Target, the thioredoxin domain of the protein disulfide-isomerase A6 homolog from Caenorhabditis elegans: MYSKKDDVVELTEANFQSKVINSDDIWIVEFYAPWCGHCKSLVPEYKKAASALKGVAKVGAVDMTQHQSVGGPYNVQGFPTLKIFGADKKKPTDYNGQRTAQAIADSVLAEAK

Starting design, a 68-residue minibinder: SMRENYSRREFRRMRRLFIRYGRKHGLDVEEMSDKEIDQAVDLWLVPIVQNGGDESLFDELFVRFISN

Modelled complex:
């Protein structure tokens, strides 16, 4: 769904702690499954949001079919699930706004304040 | 993992239900490998366990699972 050419960071069991939790950056993280229709529909808007947030916040995605353990602490029950990891990485918040690049970017910027 | 909380028999039952709900709700289970189905069932068990294993909720939880 996402490539190294994207500004969306592919997050895995191996890198989630160091890139998201042990970081001063604000992150938005999508938990997804490749077979999920709404996840496929989100891809172009999520890429745009990542581009718009460069230098301000980080945008990541976890393939839960390969990295199931990453979602465990966050009680991920359906796909996509979008969570914003702000200043308190132990208390991410759910993003339930519009799934457009503008709405996503605005919400992440508000958390960065 | 949720698999640790379910016997092999119980997991096989949940797998059969997953396939049935998939067909009902438009997930193309016929194009999924056995490994992909097993992984999806493991993930689906999370909301099922959180809701007490209440079978009256399985349809609703399945729909949310595949199309949140």
């Amino acid at each position: 769904m996402y490539s190294k050419k994207d500004d969306v960071v592919e997050l895995t069991e191996a890198n989630f702690q160091s890139k998201v939790i042990n970081s001063d950056d604000i992150w938005i993280v999508e938990f997804y499954a490749p077979w999920c229709g709404h996840c496929k529909s989100l891809v172009p808007e999520y890429k745009k949001a990542a581009s718009a947030l460069k230098g301000v916040a980080k945008v990541g995605a976890v393939d839960m079919t390969q990295h199931q353990s990453v979602g465990g602490p966050y009680n991920v029950q359906g796909f996509p699930t979008l969570k914003i990891f702000g200043a308190d990485k132990k208390k991410p918040t759910d993003y339930n706004g519009q799934r457009t690049a503008q709405a996503i970017a605005d919400s992440v910027l508000a958390e960065a304040k | 993992s949720m698999r640790e909380n379910y016997s092999r028999r119980e997991f096989r039952r949940m797998r059969r239900l997953f396939i049935r709900y998939g067909r009902k709700h438009g997930l193309d289970v016929e194009e999924m490998s056995d490994k992909e189905i097993d992984q999806a069932v493991d993930l689906w068990l999370v909301p099922i366990v959180q809701n007490g294993g209440d079978e009256s909720l399985f349809d609703e939880l399945f729909v949310r699972f595949i199309s949140n």

The target site is mostly loops, including W35, M64 to Q66, N75 to P80 and R99, with helical H38 and Q68 alongside. All structures and outcomes here are computed, not measured. Mutated residues always belong to the binder.

## Trial 1

Q: F65, in helix 3, packs against target W35 and F79 and shares a backbone hydrogen bond with the latter. How does F65T compare with the reference, initially the starting design?

A: Its predicted affinity falls far short, and no reliable complex emerges. Threonine probably cannot replace a large ring against two aromatic residues.

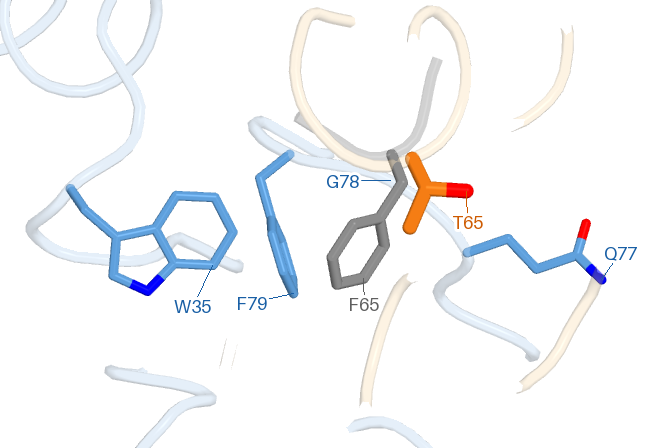
F65T, with the old side chain gray, the new one orange and target W35, Q77, G78 and F79 blue. Dashes in these pictures mark polar contacts in a single prediction; the text follows the consensus of the predictions, so the two can differ.

## Trial 2

Q: A40, in helix 2, rests against target W35. Does A40Y improve, impair or maintain binding?

A: It is predicted to impair binding severely, leaving the binder's placement uncertain. Tyrosine is probably too bulky here.

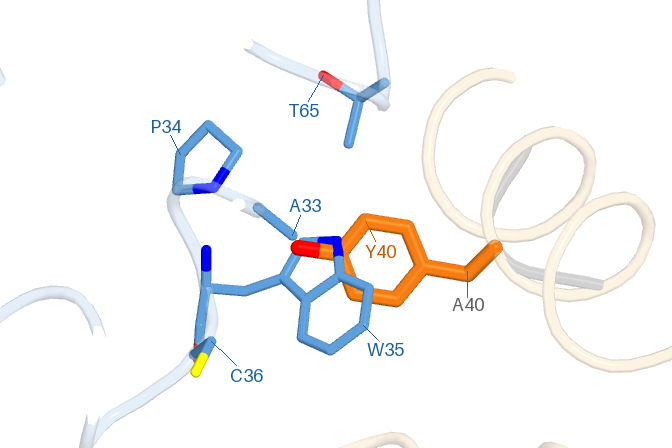
A40Y laid onto the earlier design's pose, near target P34, W35, C36 and T65.

## Trial 3

Q: Q50, in helix 2, grazes target N75 and Q77; S67, in the tail, grazes target H38 and F79. Should we expect improvement from Q50R/S67F?

A: No, expect no meaningful change, so the reference stays. R50 packs and hydrogen-bonds with target N75, and F67's backbone bonds to target H38, without evident net benefit.

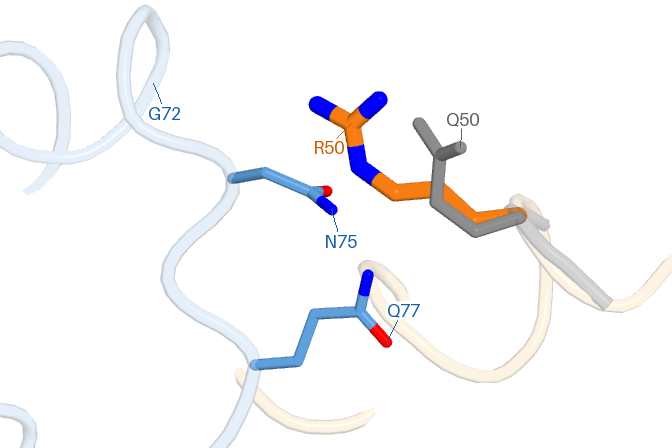
Q50R near target G72, N75 and Q77.

## Trial 4

Q: Q39, in helix 2, lies against target T65 and hydrogen-bonds to its backbone. Is binding impaired by Q39M?

A: Yes, heavily in the prediction, which finds no dependable docking. Methionine lacks glutamine's amide, suggesting that this design needs the polar contact.

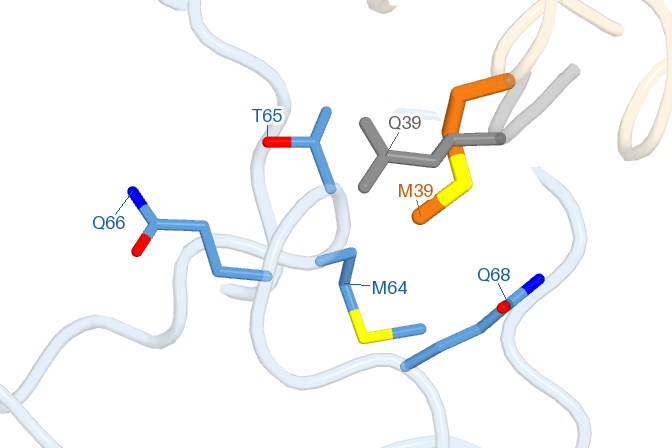
Q39M near target M64, T65, Q66 and Q68.

## Trial 5

Q: Loop residue L27 touches target W35, while F65 touches target W35 and F79. After L27K/F65L, does the binder bind more or less avidly?

A: Far less avidly, the prediction suggests, with no settled binding position. Both mutations could erode the hydrophobic cover on target W35, but their effects cannot be separated.

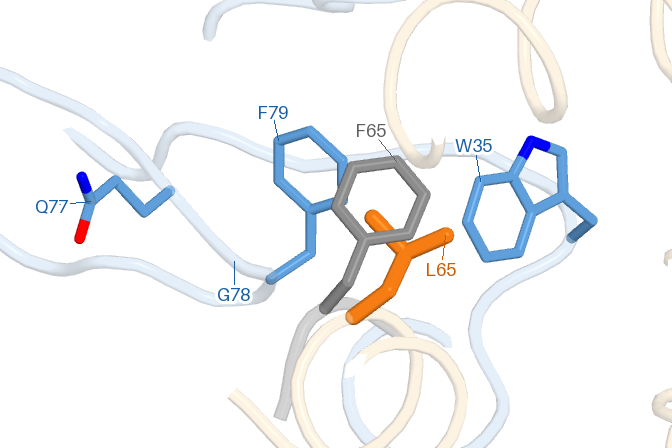
F65L near target W35 and F79.

## Trial 6

Q: P47, in helix 2, sits against target Q77. Is P47V affinity-enhancing, affinity-reducing or neutral?

A: Affinity-enhancing, as modelled, and it becomes the reference. V47 touches the same target Q77. Replacing proline restores a backbone NH, which may steady the helix.

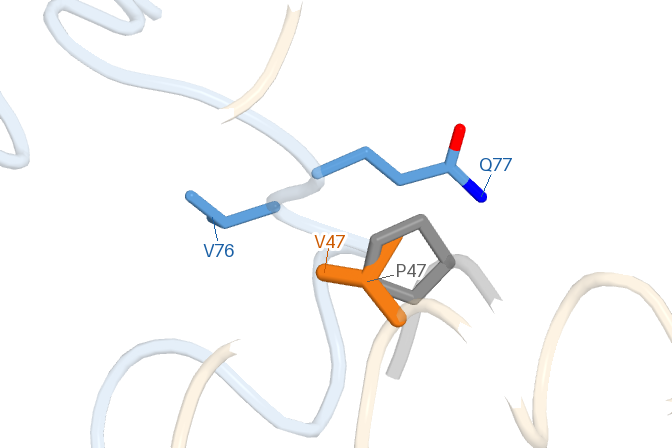
P47V near target V76 and Q77.

## Trial 7

Q: L43, in helix 2, contacts target M64, T65, Q68 and F79. Terminal N68 lies against target G78 and F79 and hydrogen-bonds to target H38, F79, P80 and R99. How does L43S/N68F compare with the reference?

A: Its computed affinity falls far short, without a trustworthy complex. Losing leucine's broad packing, asparagine's amide or both could be responsible.

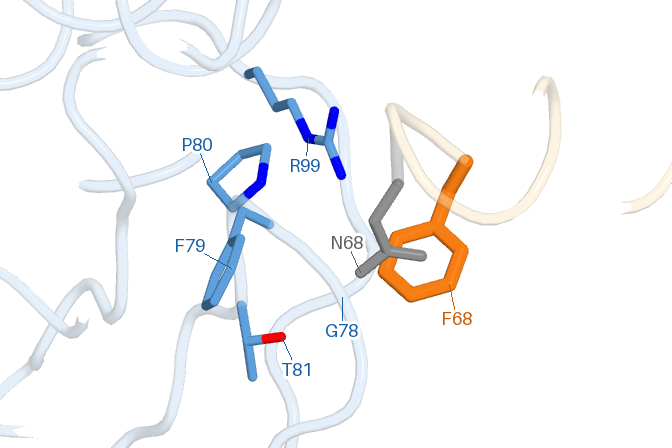
N68F near target G78, F79, P80, T81 and R99.

## Trial 8

Q: N51, in helix 2, brushes target Q77, and F65 meets target W35 and F79. Does N51T/F65S improve, impair or maintain binding?

A: Severe impairment is predicted, and the docking is unresolved. Given F65T, the missing ring is the likelier cause, although N51T may contribute.

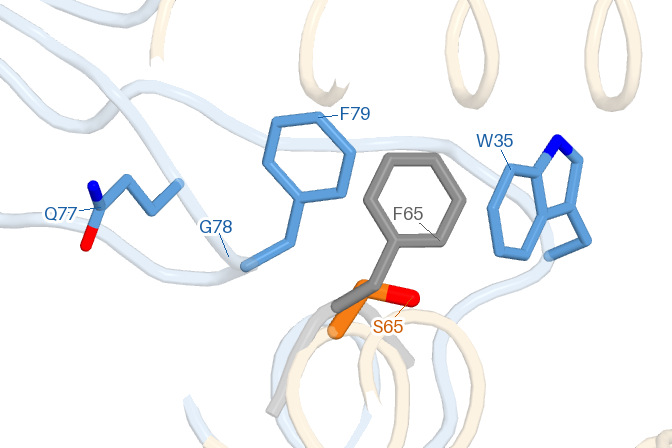
F65S near target W35 and F79.

## Trial 9

Q: Q50 now skims target G72 and N75 to Q77. N68 bonds to target P80 through its side chain, and to target H38, F79 and R99 through its backbone. Should we expect improvement from Q50A/N68Y?

A: No, expect a decline. A50 only grazes target Q77. Y68 packs along target Q77 to F79 and keeps the bonds to F79 and R99, but loses those to H38 and P80. That loss may explain the decline, though Q50A is not tested alone.

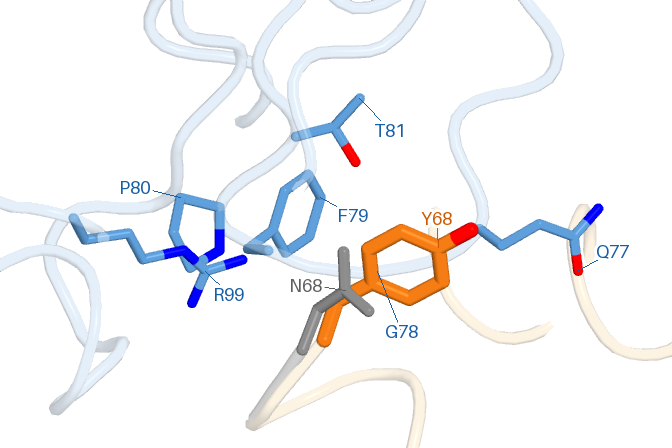
N68Y near target Q77 to T81 and R99.

## Trial 10

Q: In helix 2, V46 lightly touches target Q68, and V49 has no lasting target contact. After V46D/V49E, does the binder bind more or less avidly?

A: More avidly, by prediction, and both mutations join the reference. D46 still only grazes target Q68, E49 has no steady partner, and binder Q39 regains packing against target T65. Acidic side chains may suit these positions, but the contacts offer little explanation.

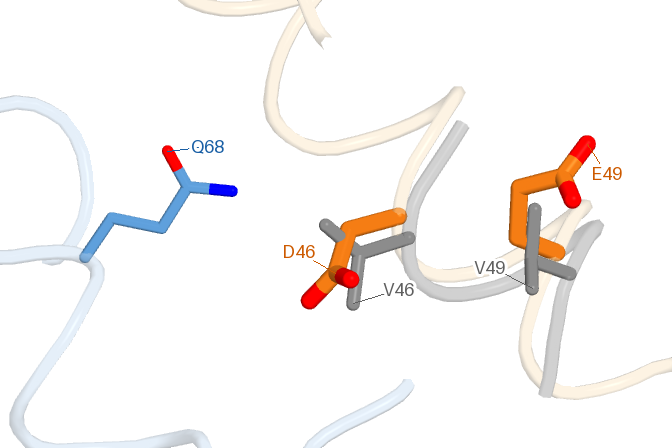
V46D/V49E with target Q68.

## Trial 11

Q: F58 and D59, in helix 3, make no persistent target contact. Is binding impaired by F58Y/D59E?

A: No, predicted binding is preserved, and the reference stays. Both replacements are conservative and remain outside the interface.

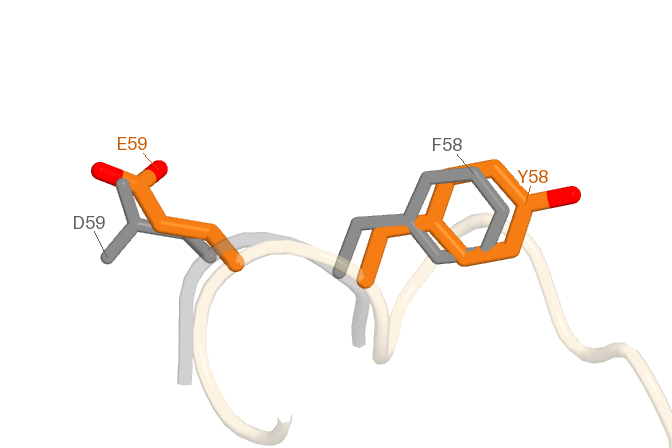
F58Y/D59E, with no target residue close enough to draw.

## Trial 12

Q: F58 lies off the interface. Is F58Y alone affinity-enhancing, affinity-reducing or neutral?

A: Neutral, as modelled, and it is not kept. The added hydroxyl finds no steady target partner.

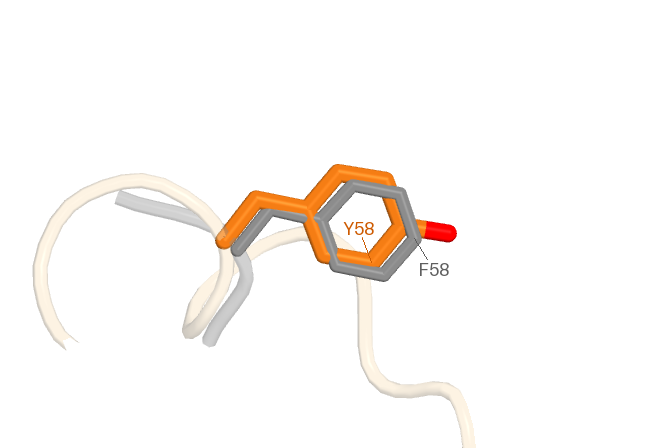
F58Y, with no target residue nearby.

## Trial 13

Q: In the reference, V47 packs against target Q77, and R64, in helix 3, hydrogen-bonds to it. How does V47M/R64H compare?

A: Its predicted affinity falls far short. M47 and H64 both touch target Q77, but the hydrogen bond disappears, and a new one from binder N68 to target T81 does not compensate. Histidine may lack the reach, or methionine may fit poorly.

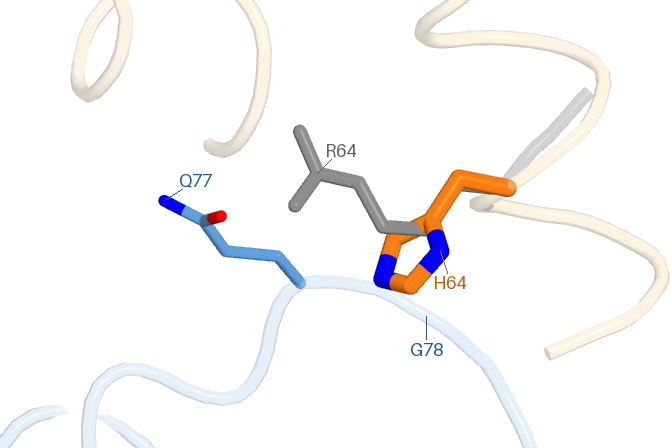
R64H near target Q77 and G78.

## Trial 14

Q: Neither L57 nor F58, in helix 3, steadily engages the target. Should we expect improvement from L57K/F58Y?

A: No, expect no meaningful change, probably because both new residues also lie off the interface. Neither is kept.

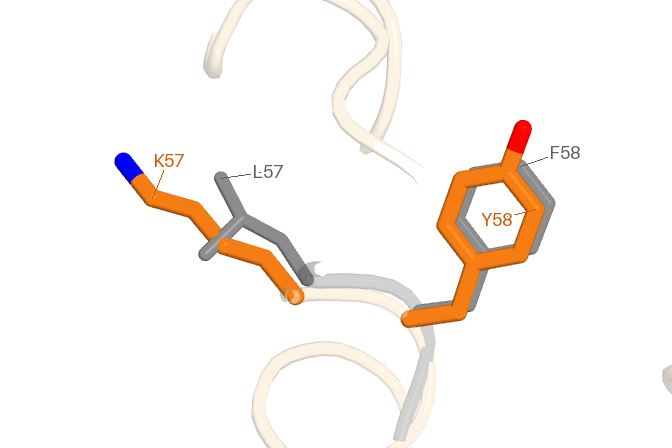
L57K/F58Y, with no target residue nearby.

## Trial 15

Q: R3, in the opening loop, has no regular target partner, while R64 hydrogen-bonds to target Q77. Is binding impaired by R3E/R64E?

A: Yes, predicted binding drops sharply. E3 stays uninvolved and E64 merely skims target Q77 to F79, although binder N68 again bonds to target T81. Both variants that lose arginine's bond to Q77 fare badly, which suggests it matters, but neither isolates it.

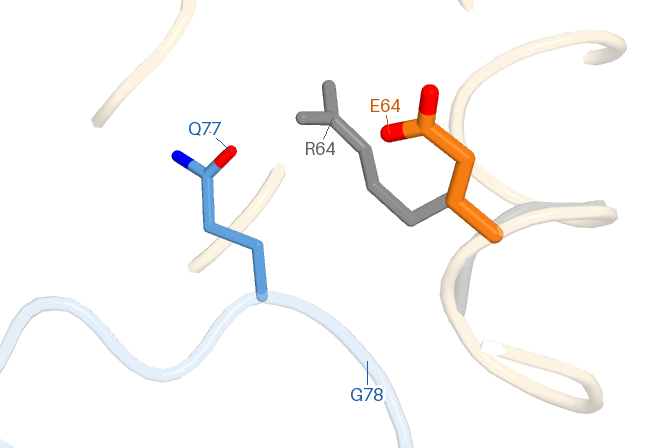
R64E near target Q77 and G78.

## Trial 16

Q: N5, in the opening loop, and Y21, in helix 1, lack stable target contacts. After N5F/Y21F, does the binder bind more or less avidly?

A: More avidly, according to the prediction, and both mutations are kept. Neither phenylalanine engages the target, but binder D46 gains a hydrogen bond to target Q68. An indirect effect on the binder's shape is possible, though the contacts do not establish it.

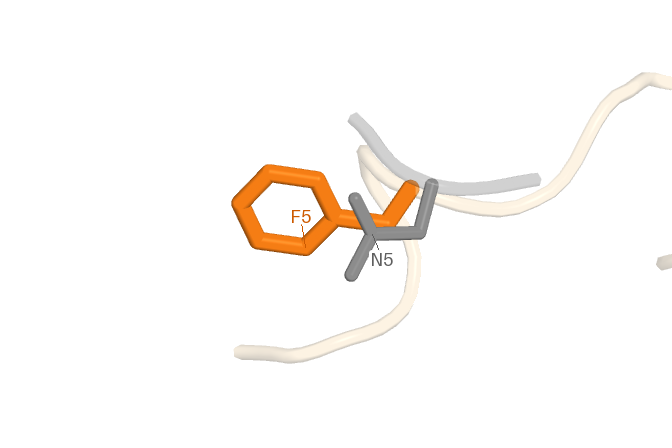
N5F, with no target residue close enough to draw.

## What the target wants

The best design carries N5F/Y21F/V46D/P47V/V49E: SMREFYSRREFRRMRRLFIRFGRKHGLDVEEMSDKEIDQAVDLWLDVIEQNGGDESLFDELFVRFISN

Its interface is confidently modelled, and it is predicted to bind far better than the starting design.

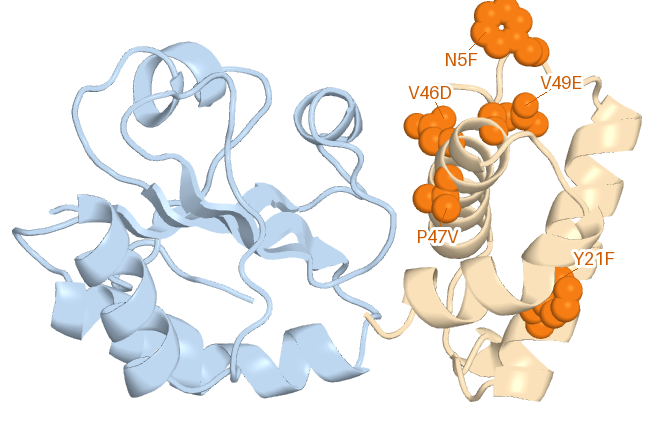
The final complex, with the target pale blue, the binder pale orange and the side chains changed by N5F/Y21F/V46D/P47V/V49E as orange spheres.

The predictions favor hydrophobic cover for target W35 and F79. Binder F65 supplies an aromatic ring that touches both. Binder L27, M32, I66 and a small A40 surround the tryptophan, while binder L43 spans target F79, M64, T65 and Q68.

Around this core, they favor polar partners. Target Q77 hydrogen-bonds with binder R64, Q50 and N51 and lies against binder position 47, where valine is preferred to proline. Binder Q39 meets target T65, binder D46 bonds to target Q68, and the binder's S67 and N68 together hold target H38, F79, P80 and R99.

They argue against shrinking F65, putting a bulky ring at A40 or replacing Q39 with methionine. Paired mutations also caution against replacing L43, R64 or N68. Away from the interface, the mutations tried at binder positions 57 to 59 change little, whereas N5F/Y21F shows that residues without target contacts can still improve predicted binding.